Antibody Fv mutants against a DUF6286 domain-containing protein

The target is a DUF6286 domain-containing protein from Streptomyces.

Target sequence: MEAGAGAGAGAGVAVRAGIDRTSAGLVLRDRAMEVPGVRSARVEVGRRRVRARALAHFRDLDEVRADLDAALHEGIRQLGLARRPALSVRVRRSAKSKG

Starting Fv, numbered sequentially along each chain: VH: EVQLVESGGGLVQPGGSLRLSCAASGFTLSDYIMNWVRQAPGKGLEWVGEIQENDPEITTHYAESVKGRFTISRDDSKNSLYLQMNSLKTEDTAVYYCARDSFATNFTDDDPPEDAPWGQGTTVTVSS VL: DIVMTQTPLSLSVTPGQPASISCKSSQSFSGPSYLTSFNWVLQKPGQSPQRLIYELSNRASGVPDRFSGSGSGTDFTLKISRVEAEDVGVYYCMQDFSPTTFGQGTKLEIK

All structures and mutation effects described here are computed, and none has been measured.

With heavy N54L introduced in CDR-H2, the predicted affinity for the target rises. The starting Fv cannot be placed reliably, so the asparagine's contacts are unknown. The leucine lies against target strand residues A41, R42, R53, A54 and L55, whose nonpolar side chains and arginine stems plausibly suit an aliphatic partner. This mutant becomes the parent sequence.

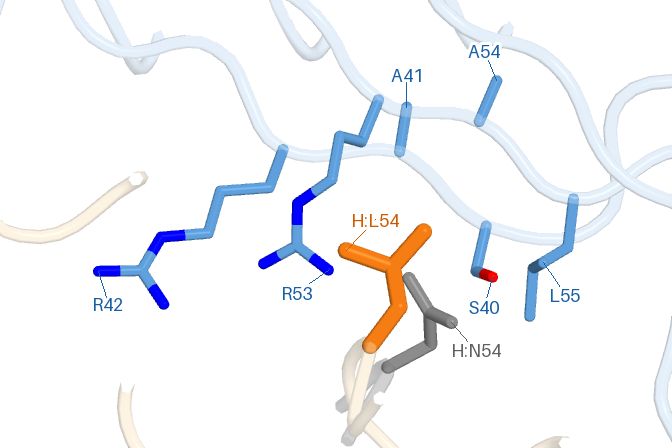
Heavy N54L beside target S40 to R42 and R53 to L55, with the old side chain gray, the new one orange and target residues blue. Here and below, any dashes link polar atoms that lie close in one sampled model; some don't hold up in repeat predictions, and the text doesn't count them.

The call for heavy D110Y, in CDR-H3, is that predicted binding is flat. The aspartate rests on target loop residues R47 and R48 and hydrogen-bonds to their backbone, while its own backbone bonds to target R49. Tyrosine holds no lasting contact, which suggests these interactions are dispensable. The parent sequence stands.

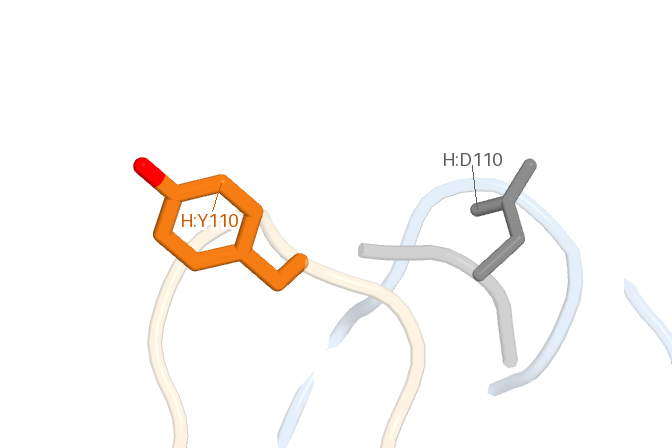
Heavy D110Y, with the old binder overlaid on the new pose and no target residue near enough to draw.

My read on heavy S102L, also in CDR-H3, is probably no real difference in modelled affinity. Serine and leucine both only graze target R51, so the added nonpolar bulk seems to find little use. Heavy D111 loses its salt bridge to target R49 at no evident cost. Serine stays.

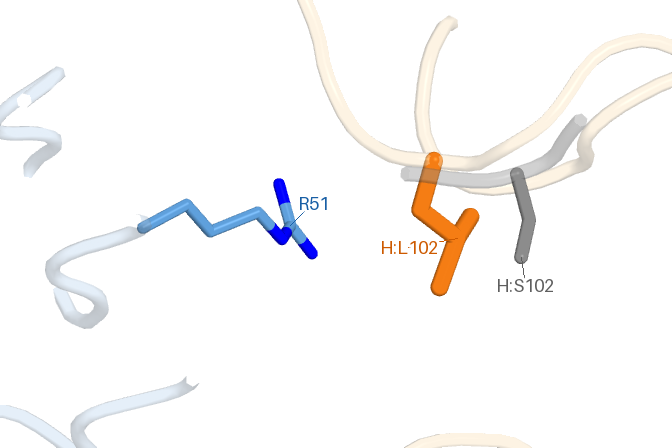
Heavy S102L near target R51.

Should the binder carry heavy D110E, its affinity is expected to hold steady. The longer acid gives up the aspartate's hydrogen bonds and merely brushes target R47, while heavy L54 gains contact with target S40. As with tyrosine, releasing this target loop appears to matter little. The mutation is not kept.

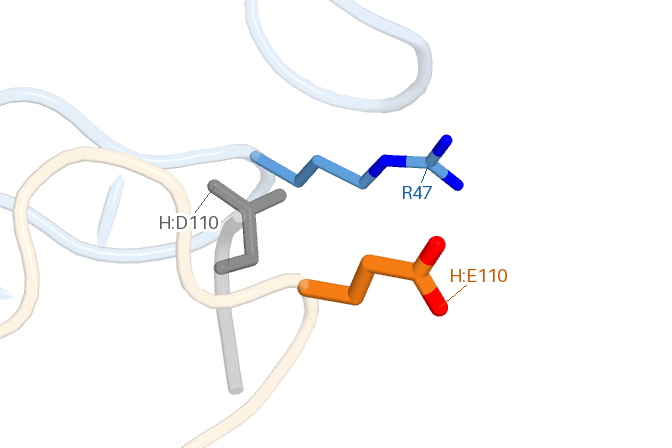
Heavy D110E near target R47, with the old binder overlaid on the new pose.

The entry for heavy T59F, in CDR-H2, is no predicted change from the parent sequence. Threonine touches target L55 and A95, and phenylalanine only L55. Light T36 gains a hydrogen bond to the target L87 backbone, but heavy L54 leaves target A54, and heavy E57 lets go of target L55 and S94. These shifts may offset one another, and threonine is retained.

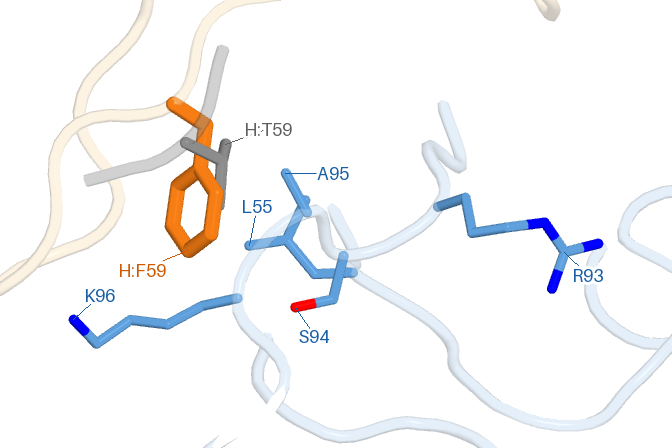
Heavy T59F with target L55 and R93 to K96.

With heavy F107T introduced in CDR-H3, computed affinity holds steady. The ring lies against target E44 and R51, whereas the smaller threonine has no stable partner. Elsewhere, heavy D110 leaves target R48, heavy L54 reaches target S40, and light T36 bonds to the target L87 backbone. Either the ring contributes little or the new contacts compensate. The parent sequence is unchanged.

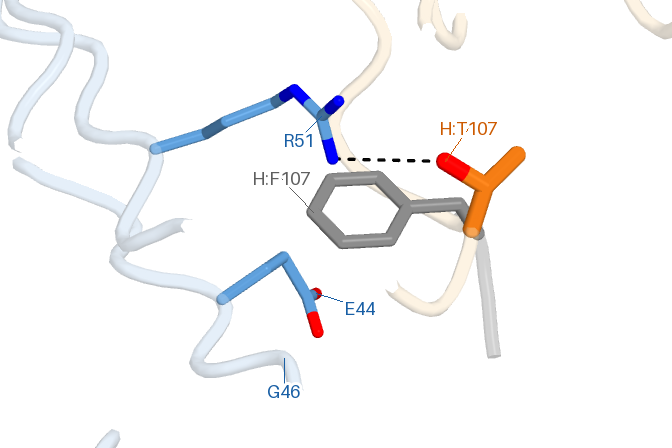
Heavy F107T with target E44, G46 and R51.

The call for light E55Y, in CDR-L2, is that predicted binding is down. Glutamate forms salt bridges with target strand residues R49 and R51, while neutral tyrosine only leans on R49. Also lost are the salt bridges from heavy D101 to target R90 and heavy D111 to target R49, and the heavy D110 backbone bond to R49. These arginines probably need a negative partner, and glutamate stays.

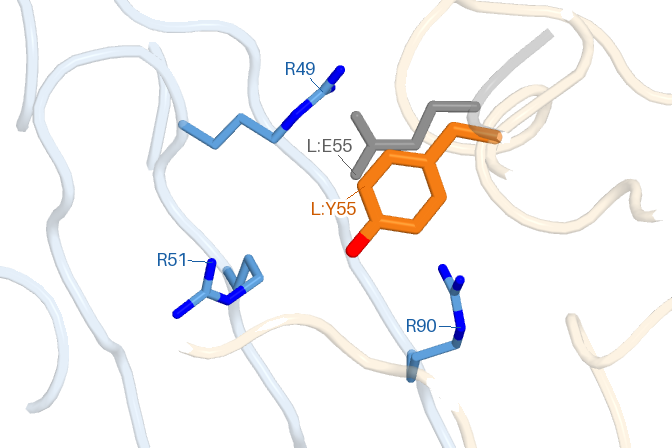
Light E55Y with target R49, R51 and R90.

My read on heavy L54D is probably a loss in modelled affinity. Aspartate hydrogen-bonds to target S40 but keeps only target L55 from the leucine's broad footprint. Heavy E57 and T59 come away from L55, and E57 loses its bond to target S94. A new backbone bond between light F97 and target V91 does not make up the difference. A short, charged group seems a poor cover for this patch, so leucine remains.

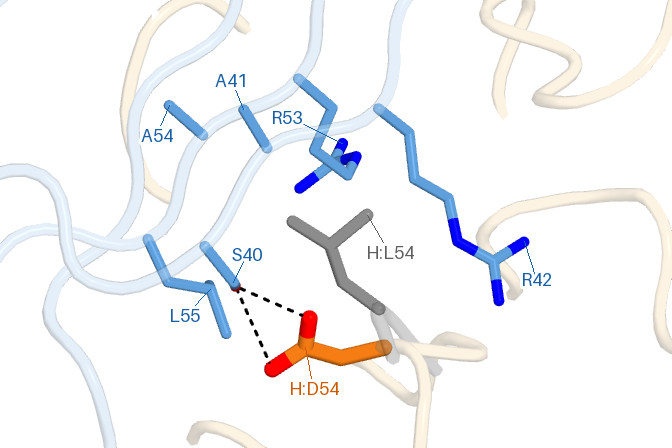
Heavy L54D beside target S40 to R42 and R53 to L55.

Should the binder carry light F97L, in CDR-L3, its affinity is expected to rise. Both residues sit against target helix residue R65 and bond through their backbone to target R92, and heavy D110 loses its backbone bond to target R49. The contacts do not explain the gain, though a smaller side chain may fit more easily. The mutation joins heavy N54L in the parent sequence.

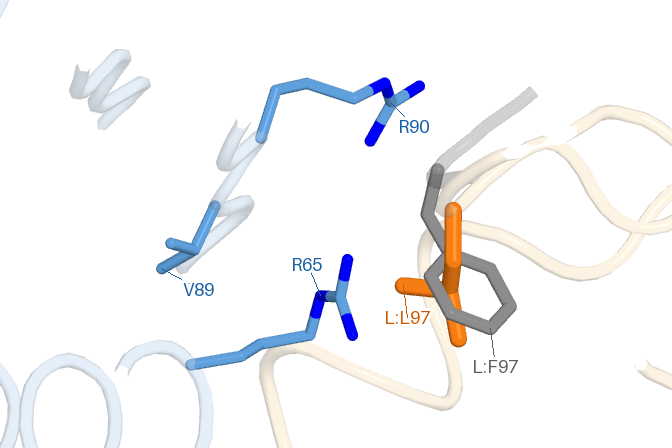
Light F97L with target R65, V89 and R90.

The entry for light S33N, in CDR-L1, is a large predicted regression from the parent sequence. Like serine, asparagine hydrogen-bonds to target helix residue D69 and touches target L87, and it even adds a bond to the L87 backbone. Nothing in these contacts accounts for the drop, although the larger amide could be hard to accommodate. Serine is kept.

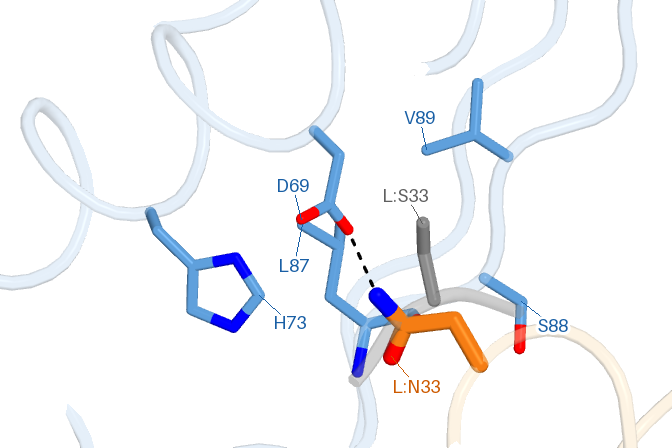
Light S33N with target D69, H73 and L87 to V89.

With light Y54R introduced in the framework, predicted affinity stays about level. Tyrosine only skims target R49, and arginine brings a like charge close to it. Any repulsion seems mild, perhaps because the position is peripheral. The mutation is not carried forward.

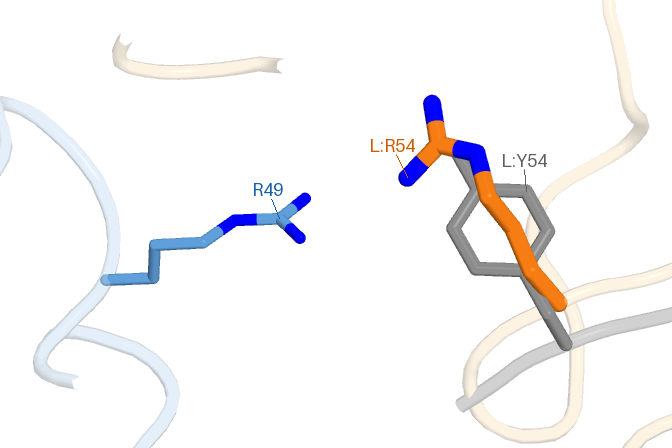
Light Y54R near target R49.

The call for light S37H, in CDR-L1, is that predicted binding is up. Serine has no persistent target contact, whereas histidine hydrogen-bonds to the backbone of target V89. The light L97 backbone also gains a bond to target R65. The imidazole probably spans a gap to the strand that serine is too short to cross. The parent sequence takes up this mutation.

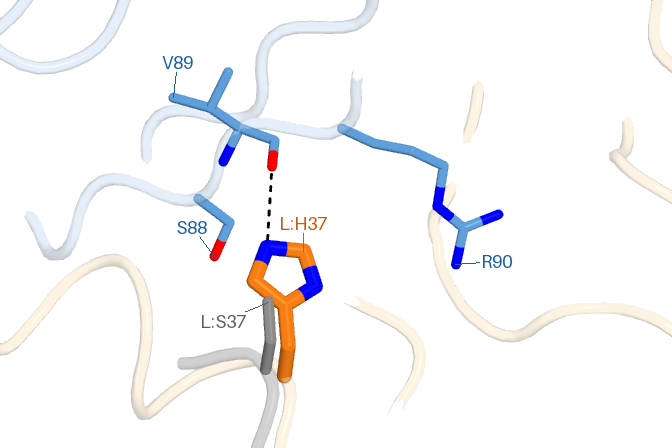
Light S37H with target S88, V89 and R90.

My read on light L97Y is probably a loss in modelled affinity. Tyrosine keeps the leucine's packing and backbone bond with target R65 but drops the backbone bond to target R92. Light S98 also loses its bond to R92, and light Y34 comes off R65. Together with the phenylalanine result, this suggests an aromatic ring fits less well here than leucine, which stays.

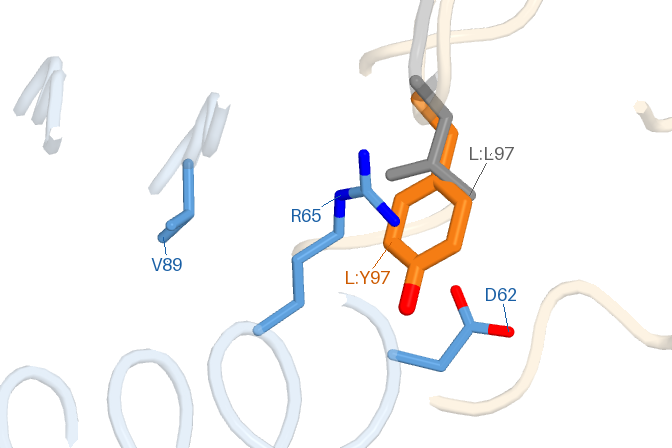
Light L97Y with target D62, R65 and V89.

Should the binder carry heavy F103H, in CDR-H3, its affinity is expected to stay much the same. Phenylalanine spreads over target R51, A52, R53, S88 and R90, while the smaller, more polar histidine meets only R90. The contacts leave it unclear why this costs so little. The parent sequence keeps phenylalanine.

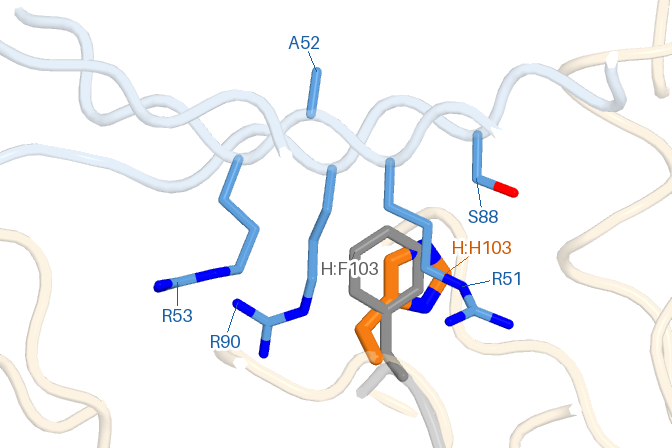
Heavy F103H with target R51 to R53, S88 and R90.

The entry for heavy L54Y is a predicted regression from the parent sequence. Tyrosine retains target R53, A54 and L55 but loses the leucine's hold on target S40, A41 and R42. Hydrogen bonds from heavy Q52 to target R53 and from heavy E57 to target S94 and A95 also disappear. The long, rigid ring seems unable to settle across both strands, and leucine is retained.

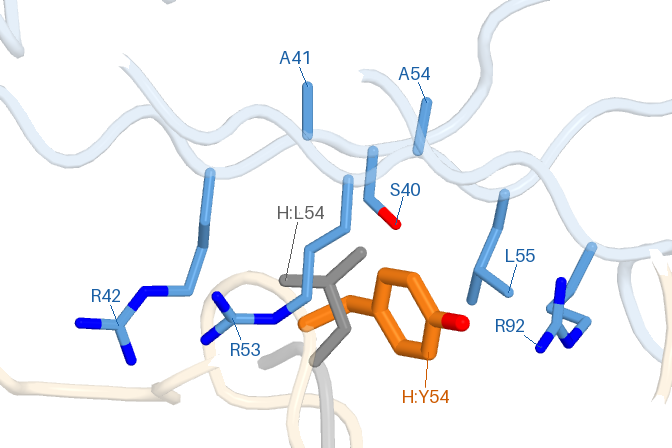
Heavy L54Y beside target S40 to R42, R53 to L55 and R92.

With light E55H introduced, computed affinity falls. The glutamate's salt bridges give way to glancing contact with target R49, R51 and S88, and new packing of heavy F107 against target R21 does not compensate. Histidine, mostly neutral, fares worse as tyrosine does, which points to the negative charge as the useful feature. Glutamate remains.

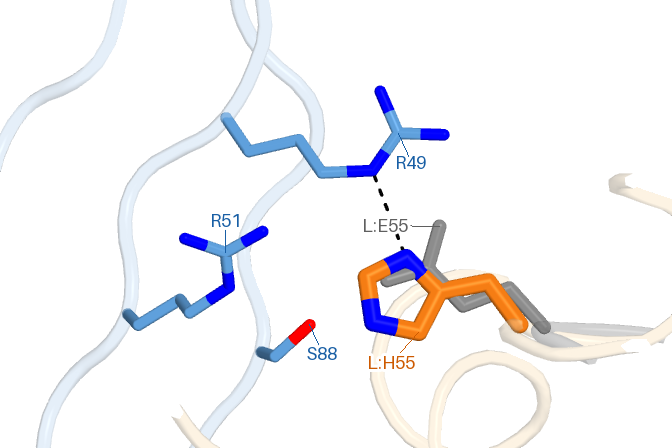
Light E55H with target R49, R51 and S88.

The call for heavy P113Y, in CDR-H3, is that predicted binding is flat. Neither proline nor tyrosine engages the target consistently, so the position probably lies outside the working interface. The parent sequence stands.

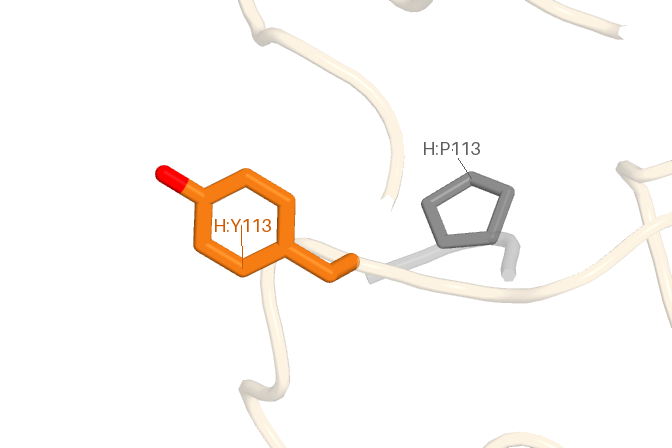
Heavy P113Y, with the old binder overlaid on the new pose and no target residue near enough to draw.

The best design in the series carries heavy N54L, light F97L and light S37H. It has a confidently modelled interface and is predicted to bind far better than the start.

Final Fv: VH: EVQLVESGGGLVQPGGSLRLSCAASGFTLSDYIMNWVRQAPGKGLEWVGEIQELDPEITTHYAESVKGRFTISRDDSKNSLYLQMNSLKTEDTAVYYCARDSFATNFTDDDPPEDAPWGQGTTVTVSS VL: DIVMTQTPLSLSVTPGQPASISCKSSQSFSGPSYLTHFNWVLQKPGQSPQRLIYELSNRASGVPDRFSGSGSGTDFTLKISRVEAEDVGVYYCMQDLSPTTFGQGTKLEIK

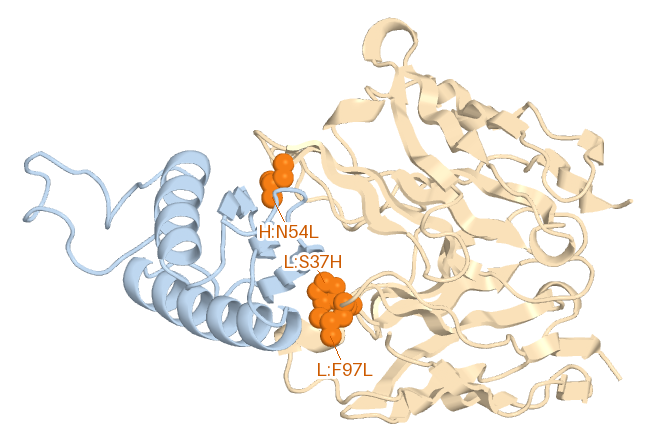
The final complex, with the target pale blue, the binder pale orange and the side chains of heavy N54L, light F97L and light S37H as orange spheres.

Against this arginine-rich surface, the predictions favor well-placed acids and medium-sized aliphatic side chains. They prefer leucine at heavy 54, spanning target S40 to R42 and R53 to L55, and leucine at light 97, against target R65. They also favor glutamate at light 55 for target R49 and R51, histidine at light 37 to reach the target V89 backbone, and a small serine at light 33 beside target D69. Heavy E50 pairs with target R92, and heavy D101 and light D96 with target R90, though no mutant tests these acids.

The predictions argue against asparagine, aspartate or tyrosine at heavy 54, aromatic rings at light 97, removing the charge at light 55 and, most strongly, asparagine at light 33. Heavy 59, 102, 103, 107, 110 and 113 and light 54 tolerate the mutations tried, but gain no predicted affinity from them.